# Shaping a minibinder against a nuclease domain

The surface this binder covers has three parts: a helix rich in lysine and histidine, neighbouring strands with polar side chains, and a lysine-bearing loop. It belongs to the target, a Phage-Barnase-EndoU-ColicinE5/D-RelE like nuclease 3 domain-containing protein. The 71-residue binder meets it mainly through the second of its three helices.

Target sequence: MSTDKVVGIIDEETAELAGIEYTGKIYASSGVIKHIKKKHRCQLSKDIFNDIIDTIKMVLKSPEYIGSHPKKPGKSVEFIKKIDDYILVATELDTKKGYLYVSSMYAIKEAKLESRVNSGRVKQYDG

Starting binder: MSPAEREKQARIERLFRETMAEVREGQREEPGDDWRPFAFAEAHDFFRENDDVTEADLERLLARLREAVRQ

Co-folded model of the target and the binder:
């Protein structure tokens, strides 16, 4: 039984910036929420931990940085927004079913973000 | 197989075992839930945290998890 929720939309501008050939809805399953709670609990503030779905939606609605994982060109998008800490929402393209889904959410340290911007892995989004 | 490759495959196998243990525990506590997306998220984190793990390694791991997690 599918429990996937729509948590965002990737438009053409964002898709081009990320280097991905997909526009449309972004989905999150209850299973990925369980994963985030279990694996990234210590990295998240109490408010973010209590409202993971809402935090994902907030990051996806107005990201400040967009990137993709260098080992998965054209198949991943990373969305980053400062909410107390910089929060990264990782998404993956299911090329068989043709949709984008959340695979993780975690905090990224400012120094790491700066390094990724300097290397070109992550680009500032003018929203 | 090289020692580096053997060590990588050992890390992949350890992740698989640990993930399945968590899935089995979760299925006992929440037997109606689909635990495949949890297992897939664990594999994606592992991929991101291990620079030497390739996309092909990830695809094989995801396929193993899909088969091992029954609904």

All structures and outcomes here are computed predictions, untested by experiment. Each round mutates the best design so far, called the baseline, and mutations carry forward only when they improve on it.

## Round 1

Once Glu22 to Gly, Asp33 to Thr, Phe47 to His and Asp51 to Phe are made, the binder is predicted to grip more loosely than the starting design. Originally, Glu22 and Asp33 form salt bridges with target Lys38 and Lys34, while Phe47 and Asp51 hold target Lys71. The variant cannot be placed reliably, but removing three acids beside so many lysines is a plausible cost.

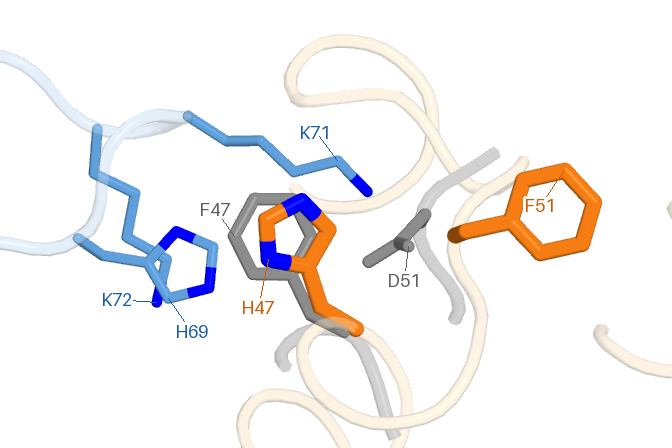
Phe47 to His and Asp51 to Phe near target His69, Lys71 and Lys72, with old side chains gray, new ones orange and target residues blue. Dashes in these pictures mark polar contacts in a single prediction; the text follows the consensus of the predictions, so the two can differ.

## Round 2

Computed against the baseline, Gly32 to Glu, Pro37 to Ala, Phe38 to Tyr and Glu42 to Ala come out positive for binding. Tyr38 still lies against target Gly31, Lys34 and His35, Ala37 keeps the Gly31 contact, and Glu32 finds no lasting partner. Position 42 gives up its hydrogen bond to target His35 and its salt bridge to Lys39, which binder Glu49 takes over. No single cause stands out, and all four mutations carry forward.

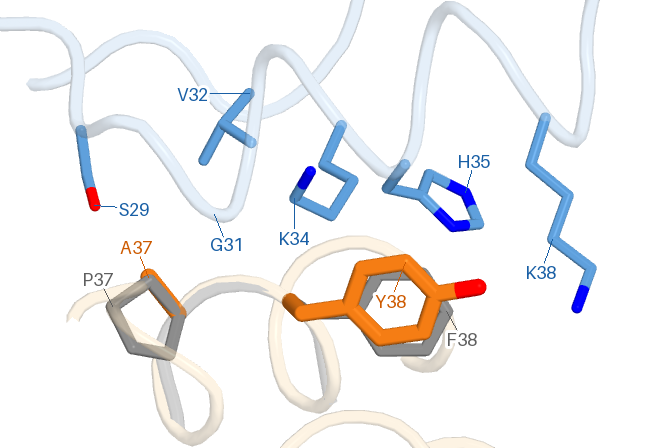
Phe38 to Tyr and Pro37 to Ala beside target Gly31, Lys34 and His35.

## Round 3

Introduced together, Tyr38 to Thr and His44 to Ser greatly impair predicted binding. In the baseline, Tyr38 covers the target helix, while His44 rests on target Glu92 and Ser103 and hydrogen-bonds to Tyr101. No dependable complex emerges, perhaps because these short replacements cannot fill the space of two rings.

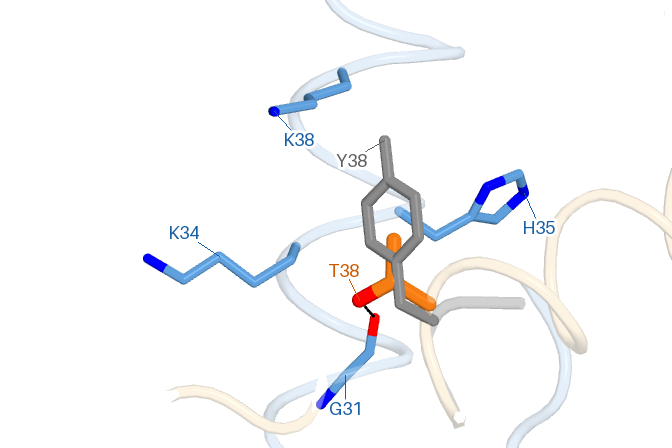
Tyr38 to Thr beside target Gly31, Lys34, His35 and Lys38.

## Round 4

After His44 to Tyr and Phe47 to Val, the modelled affinity is much lower. Tyr44 keeps the histidine's partners, but Val47 loses the phenylalanine's hold on target Lys71 and Lys72, and binder Arg48 leaves target His69. This suggests that the loop needs a broad ring against its lysines, although Tyr44 may share the blame.

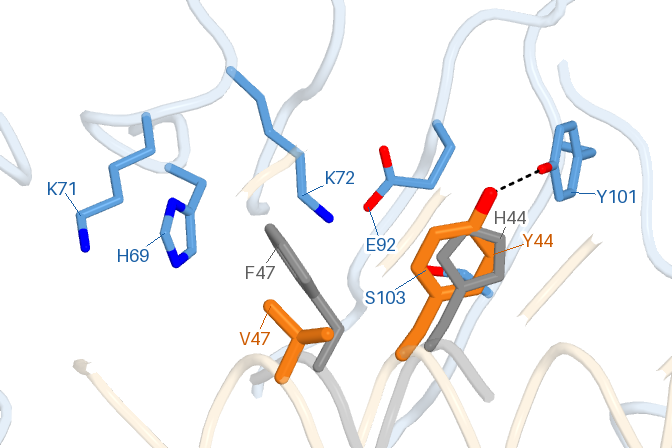
His44 to Tyr and Phe47 to Val near target Lys71, Lys72, Glu92 and Tyr101.

## Round 5

For Glu22 to Tyr, Ala37 to Met, Ala41 to Gln and His44 to Arg, the computation gives far weaker binding. Baseline Ala37 and Ala41 sit against target Gly31, Val32 and His35, where longer side chains may not fit. Glu22's charge and His44's ring also go, and without a trustworthy placement the causes stay uncertain.

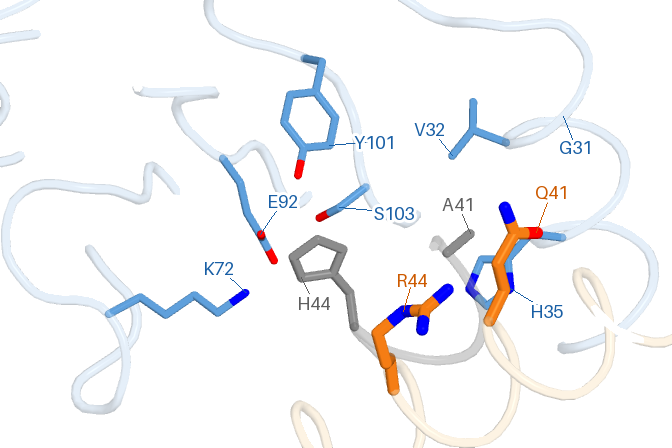
Ala41 to Gln and His44 to Arg near target Val32, His35, Glu92 and Tyr101.

## Round 6

With Ala37 to Val and Tyr38 to Phe, the binder is expected to hold on more loosely than the baseline. Val37 still touches target Gly31, and Phe38 keeps the tyrosine's partners while adding target Lys38. The contacts do not explain the decline, though valine's branched side chain generally suits helices less well than alanine.

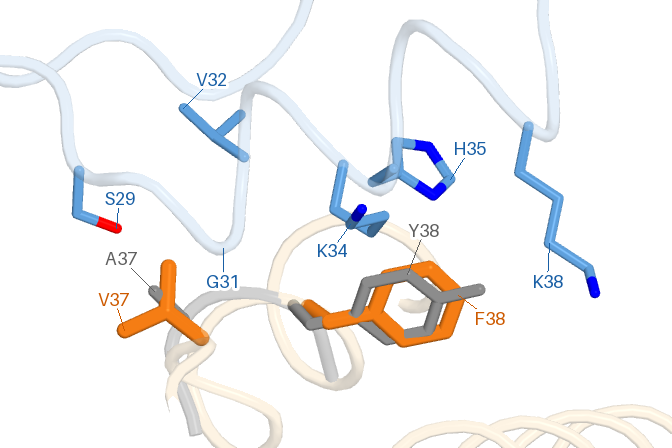
Tyr38 to Phe and Ala37 to Val beside target Gly31, Lys34 and Lys38.

## Round 7

Set against the baseline, Phe47 to Glu and Arg48 to Tyr are computed to be strongly negative for binding. Arg48 ordinarily leans on target His69, pairs with Glu92 and hydrogen-bonds to Ser103. Tyrosine cannot supply that charge, nor glutamate the ring of Phe47, which may be why the variant finds no convincing position.

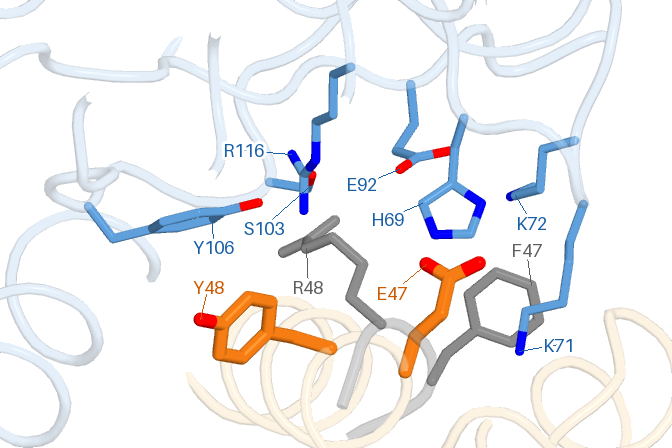
Arg48 to Tyr and Phe47 to Glu, overlaid on the baseline pose, near target His69, Lys71 and Glu92.

## Round 8

In this binder, Ala37 to Thr, Ala41 to Thr, Asp45 to Tyr and Asn50 to Asp severely impair modelled binding. Baseline Asp45 hydrogen-bonds to target His35, His40 and Ser104, a polar cluster that tyrosine would probably crowd. The other mutations alter residues facing the target helix and Lys71, and the resulting arrangement is unresolved.

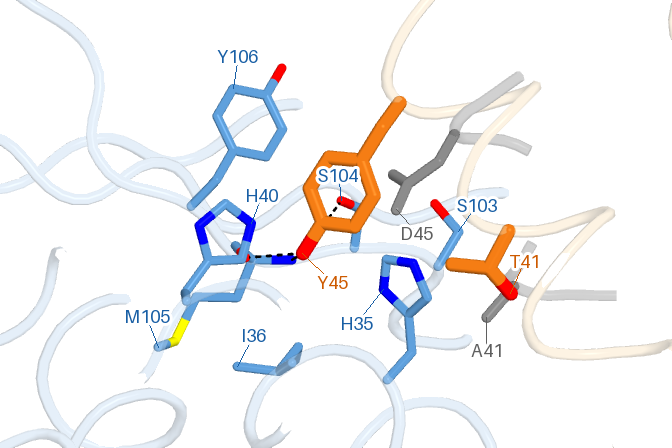
Asp45 to Tyr and Ala41 to Thr near target His35, His40 and Ser104.

## Round 9

After Trp35 to Asp and Ala42 to Asn, predicted affinity is about the same. Asp35 loses the tryptophan's contact with target Lys34, while Asn42 hydrogen-bonds to target His35, which alanine only grazes. The effects may cancel, or both may be small. Neither mutation is kept.

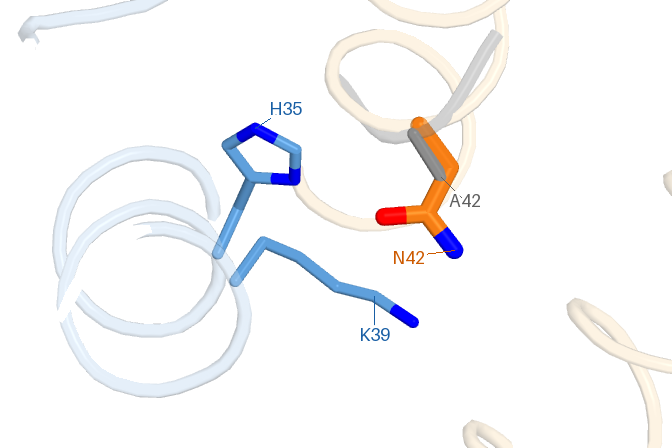
Ala42 to Asn beside target His35 and Lys39.

## Round 10

The prediction for Asp34 to Leu, Tyr38 to Leu, Glu49 to Trp and Asn50 to Arg is far weaker binding. In the baseline, Asp34 hydrogen-bonds to target Ser29 and Ser30, and Glu49 pairs with target Lys39. The variant has no reliable docking, plausibly because it sheds these acids and the Tyr38 ring while adding positive charge near target Lys71.

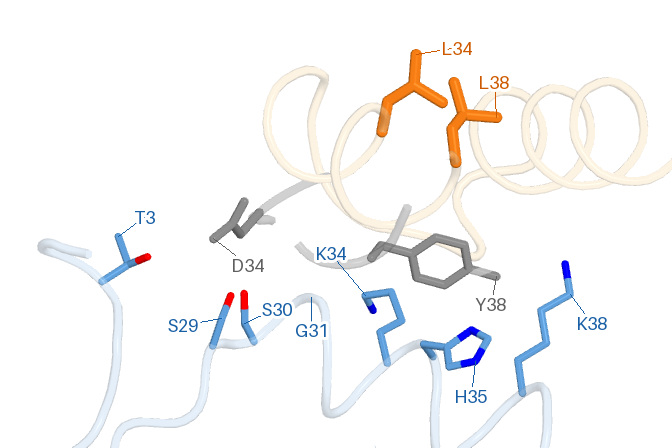
Tyr38 to Leu and Asp34 to Leu, overlaid on the baseline pose, near target Ser29, Ser30 and His35.

## Round 11

Once Arg36 to Glu and Leu62 to Lys are made, the binder is predicted to grip far more tightly. Position 36 has no stable target contact before or after, and Lys62 only brushes target Tyr101. Elsewhere, binder His44 gains a hydrogen bond to target Glu92, Ala42 settles against target His35, and Glu22 replaces Glu49 as the partner of target Lys39. Direct contacts hardly explain so large a gain, which may reflect how the helices sit. Both mutations join the baseline.

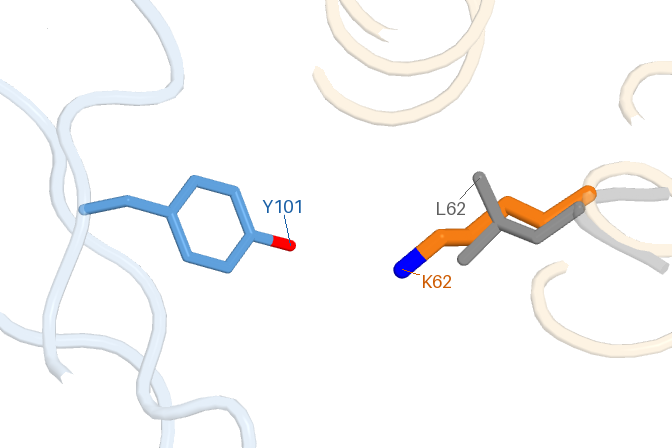
Leu62 to Lys beside target Tyr101.

## Round 12

Compared with the baseline, Asp34 to Pro and Leu58 to Pro are sharply negative for computed binding. Asp34 hydrogen-bonds to target Ser29, whereas Leu58 only skims target Lys72. Proline cannot make that bond and, at position 58, probably distorts the third helix. No clear binding mode remains.

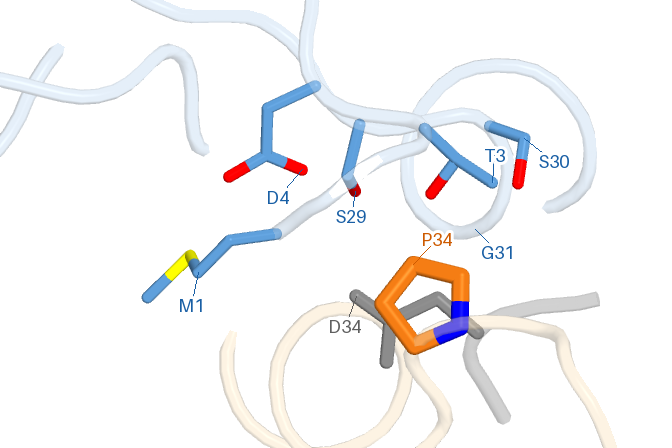
Asp34 to Pro near target Asp4, Ser29 and Ser30.

## Round 13

When introduced, Phe40 to Asn and Ala68 to Gly have essentially no effect on predicted binding. Neither position steadily touches the target in either form. Binder His44 loses its hydrogen bond to target Glu92, suggesting that this bond is dispensable. The baseline stays.

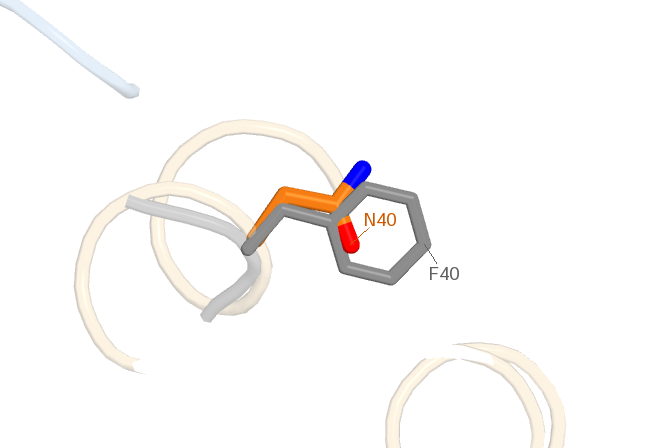
Phe40 to Asn, with no target residue close enough to draw.

## Round 14

After Glu22 to Tyr and Ala41 to Ser, the expected affinity is higher. Ser41 keeps alanine's fit against target Val32 and His35 and adds hydrogen bonds to His35 and the backbone of Ser103. Tyr22 stays against target Lys38, while the salt bridge to Lys39 returns to binder Glu49. A small hydroxyl linking the target's helix and strand is an appealing explanation, but Tyr22 may contribute too. Both carry forward.

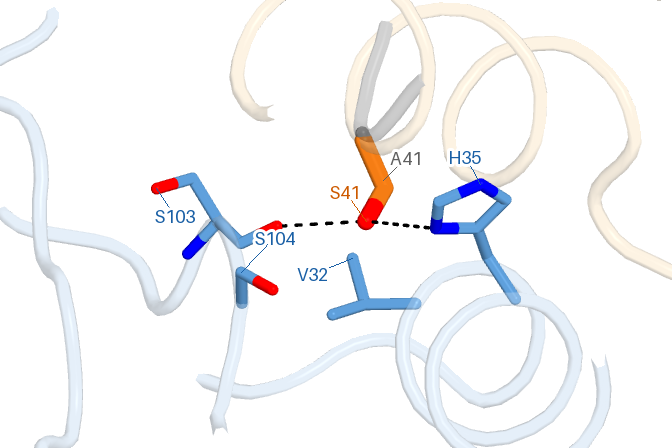
Ala41 to Ser among target Val32, His35, Ser103 and Ser104.

## Round 15

For Tyr38 to Phe and Asp45 to Glu, the computed result is weaker binding. Phe38 keeps the same partners. Glu45 retains hydrogen bonds to target His40 and Ser104 and even adds a salt bridge to Lys39, so the contacts leave the loss unexplained. The longer acid may fit awkwardly, or the tyrosine hydroxyl may matter.

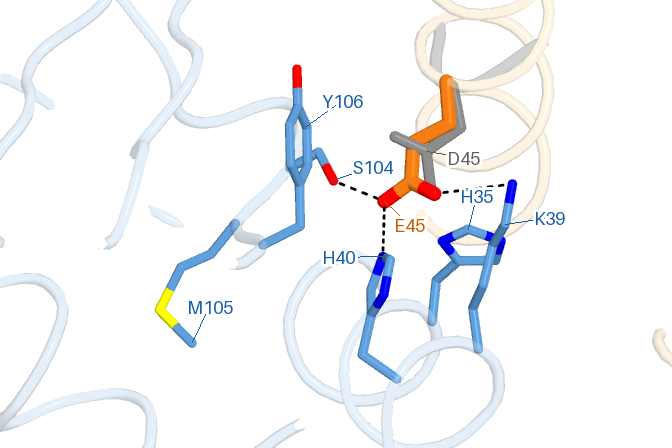
Asp45 to Glu among target His35, Lys39, His40 and Ser104.

## Round 16

With Arg48 to Pro and Asp51 to Asn, the modelled grip is far looser than the baseline's. Pro48 abandons arginine's contacts with target Glu92, Ser103 and Tyr106 and scarcely reaches His69. Asn51 loses the backbone hydrogen bond to target Lys71. Binder His44 and Lys62 also lose their bonds to target Tyr101, consistent with proline disturbing the interface helix.

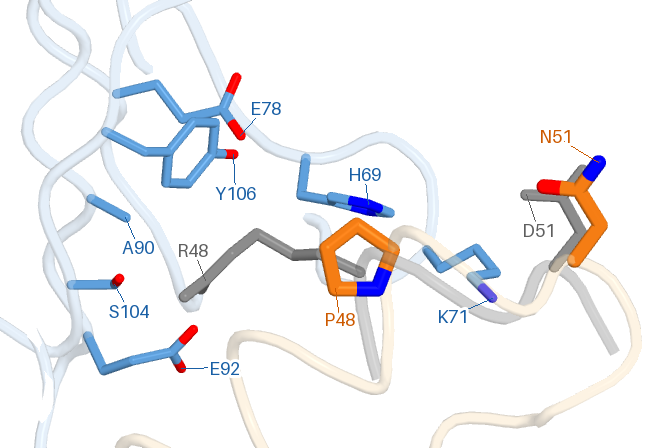
Arg48 to Pro and Asp51 to Asn near target His69, Lys71, Glu92 and Tyr106.

## Round 17

Relative to the baseline, Ser41 to Ala and Phe47 to Arg are strongly negative for predicted binding. Ala41 still fits against target Val32 and His35 but lacks serine's hydrogen bonds. Arg47 replaces the ring's packing with a positive charge beside target Lys72. Earlier baselines tolerate Ala41, so repulsion and lost packing at position 47 probably account for part of the fall.

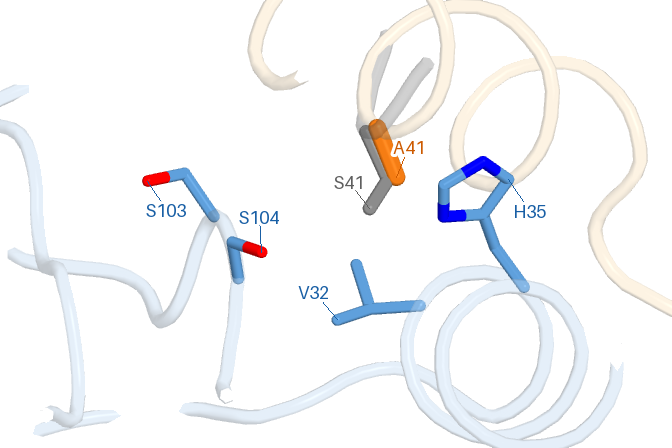
Ser41 to Ala among target Val32, His35, Ser103 and Ser104.

## Round 18

Together, Tyr38 to Thr, Asp45 to Val, Glu55 to Asp and Leu58 to Met greatly impair computed binding. Threonine lacks the ring that covers the target helix, and valine cannot reproduce Asp45's bonds to target His40 and Ser104. Shortening Glu55 may also strain its salt bridge to target Lys75. These are inferences, since the variant's placement is uncertain.

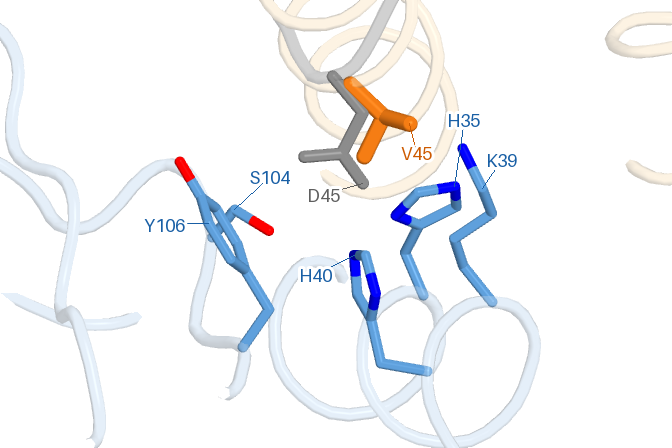
Asp45 to Val, overlaid on the baseline pose, near target His35, His40 and Ser104.

## What this target wants

The best design is that of round 14, predicted to bind far better than the start. It carries Glu22 to Tyr, Gly32 to Glu, Arg36 to Glu, Pro37 to Ala, Phe38 to Tyr, Ala41 to Ser, Glu42 to Ala and Leu62 to Lys.

Final binder: MSPAEREKQARIERLFRETMAYVREGQREEPEDDWEAYAFSAAHDFFRENDDVTEADLERLKARLREAVRQ

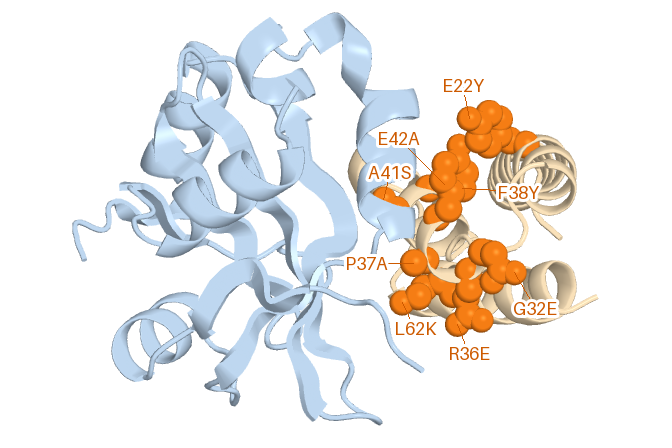
The final complex, with the target pale blue, the binder pale orange and side chains that differ from the start as orange spheres.

Every round combines mutations, so preferences at single positions are inferred. Against the target helix, the predictions favor a binder with a small residue at 37, an aromatic ring at 38, preferably tyrosine, and a small hydrogen-bonding serine at 41. Toward the strands, they favor His44 against target Glu92 and Tyr101, a short acid at 45 for target His40 and Ser104, and Arg48 to pair with target Glu92.

At the target's lysine loop, they favor Phe47, supported by backbone hydrogen bonds from binder positions 50, 51 and 53 to target Lys71. Binder acids at 30, 33, 49 and 55 complement the surrounding lysines. Glu36 and Lys62 are worth keeping as a pair, with Lys62 hydrogen-bonding to target Tyr101 in the final design.

The predictions argue against bulky residues at binder positions 37, 41 and 45, loss of the ring at 38 or 47, positive charge beside the lysine loop, and proline in the middle of a helix.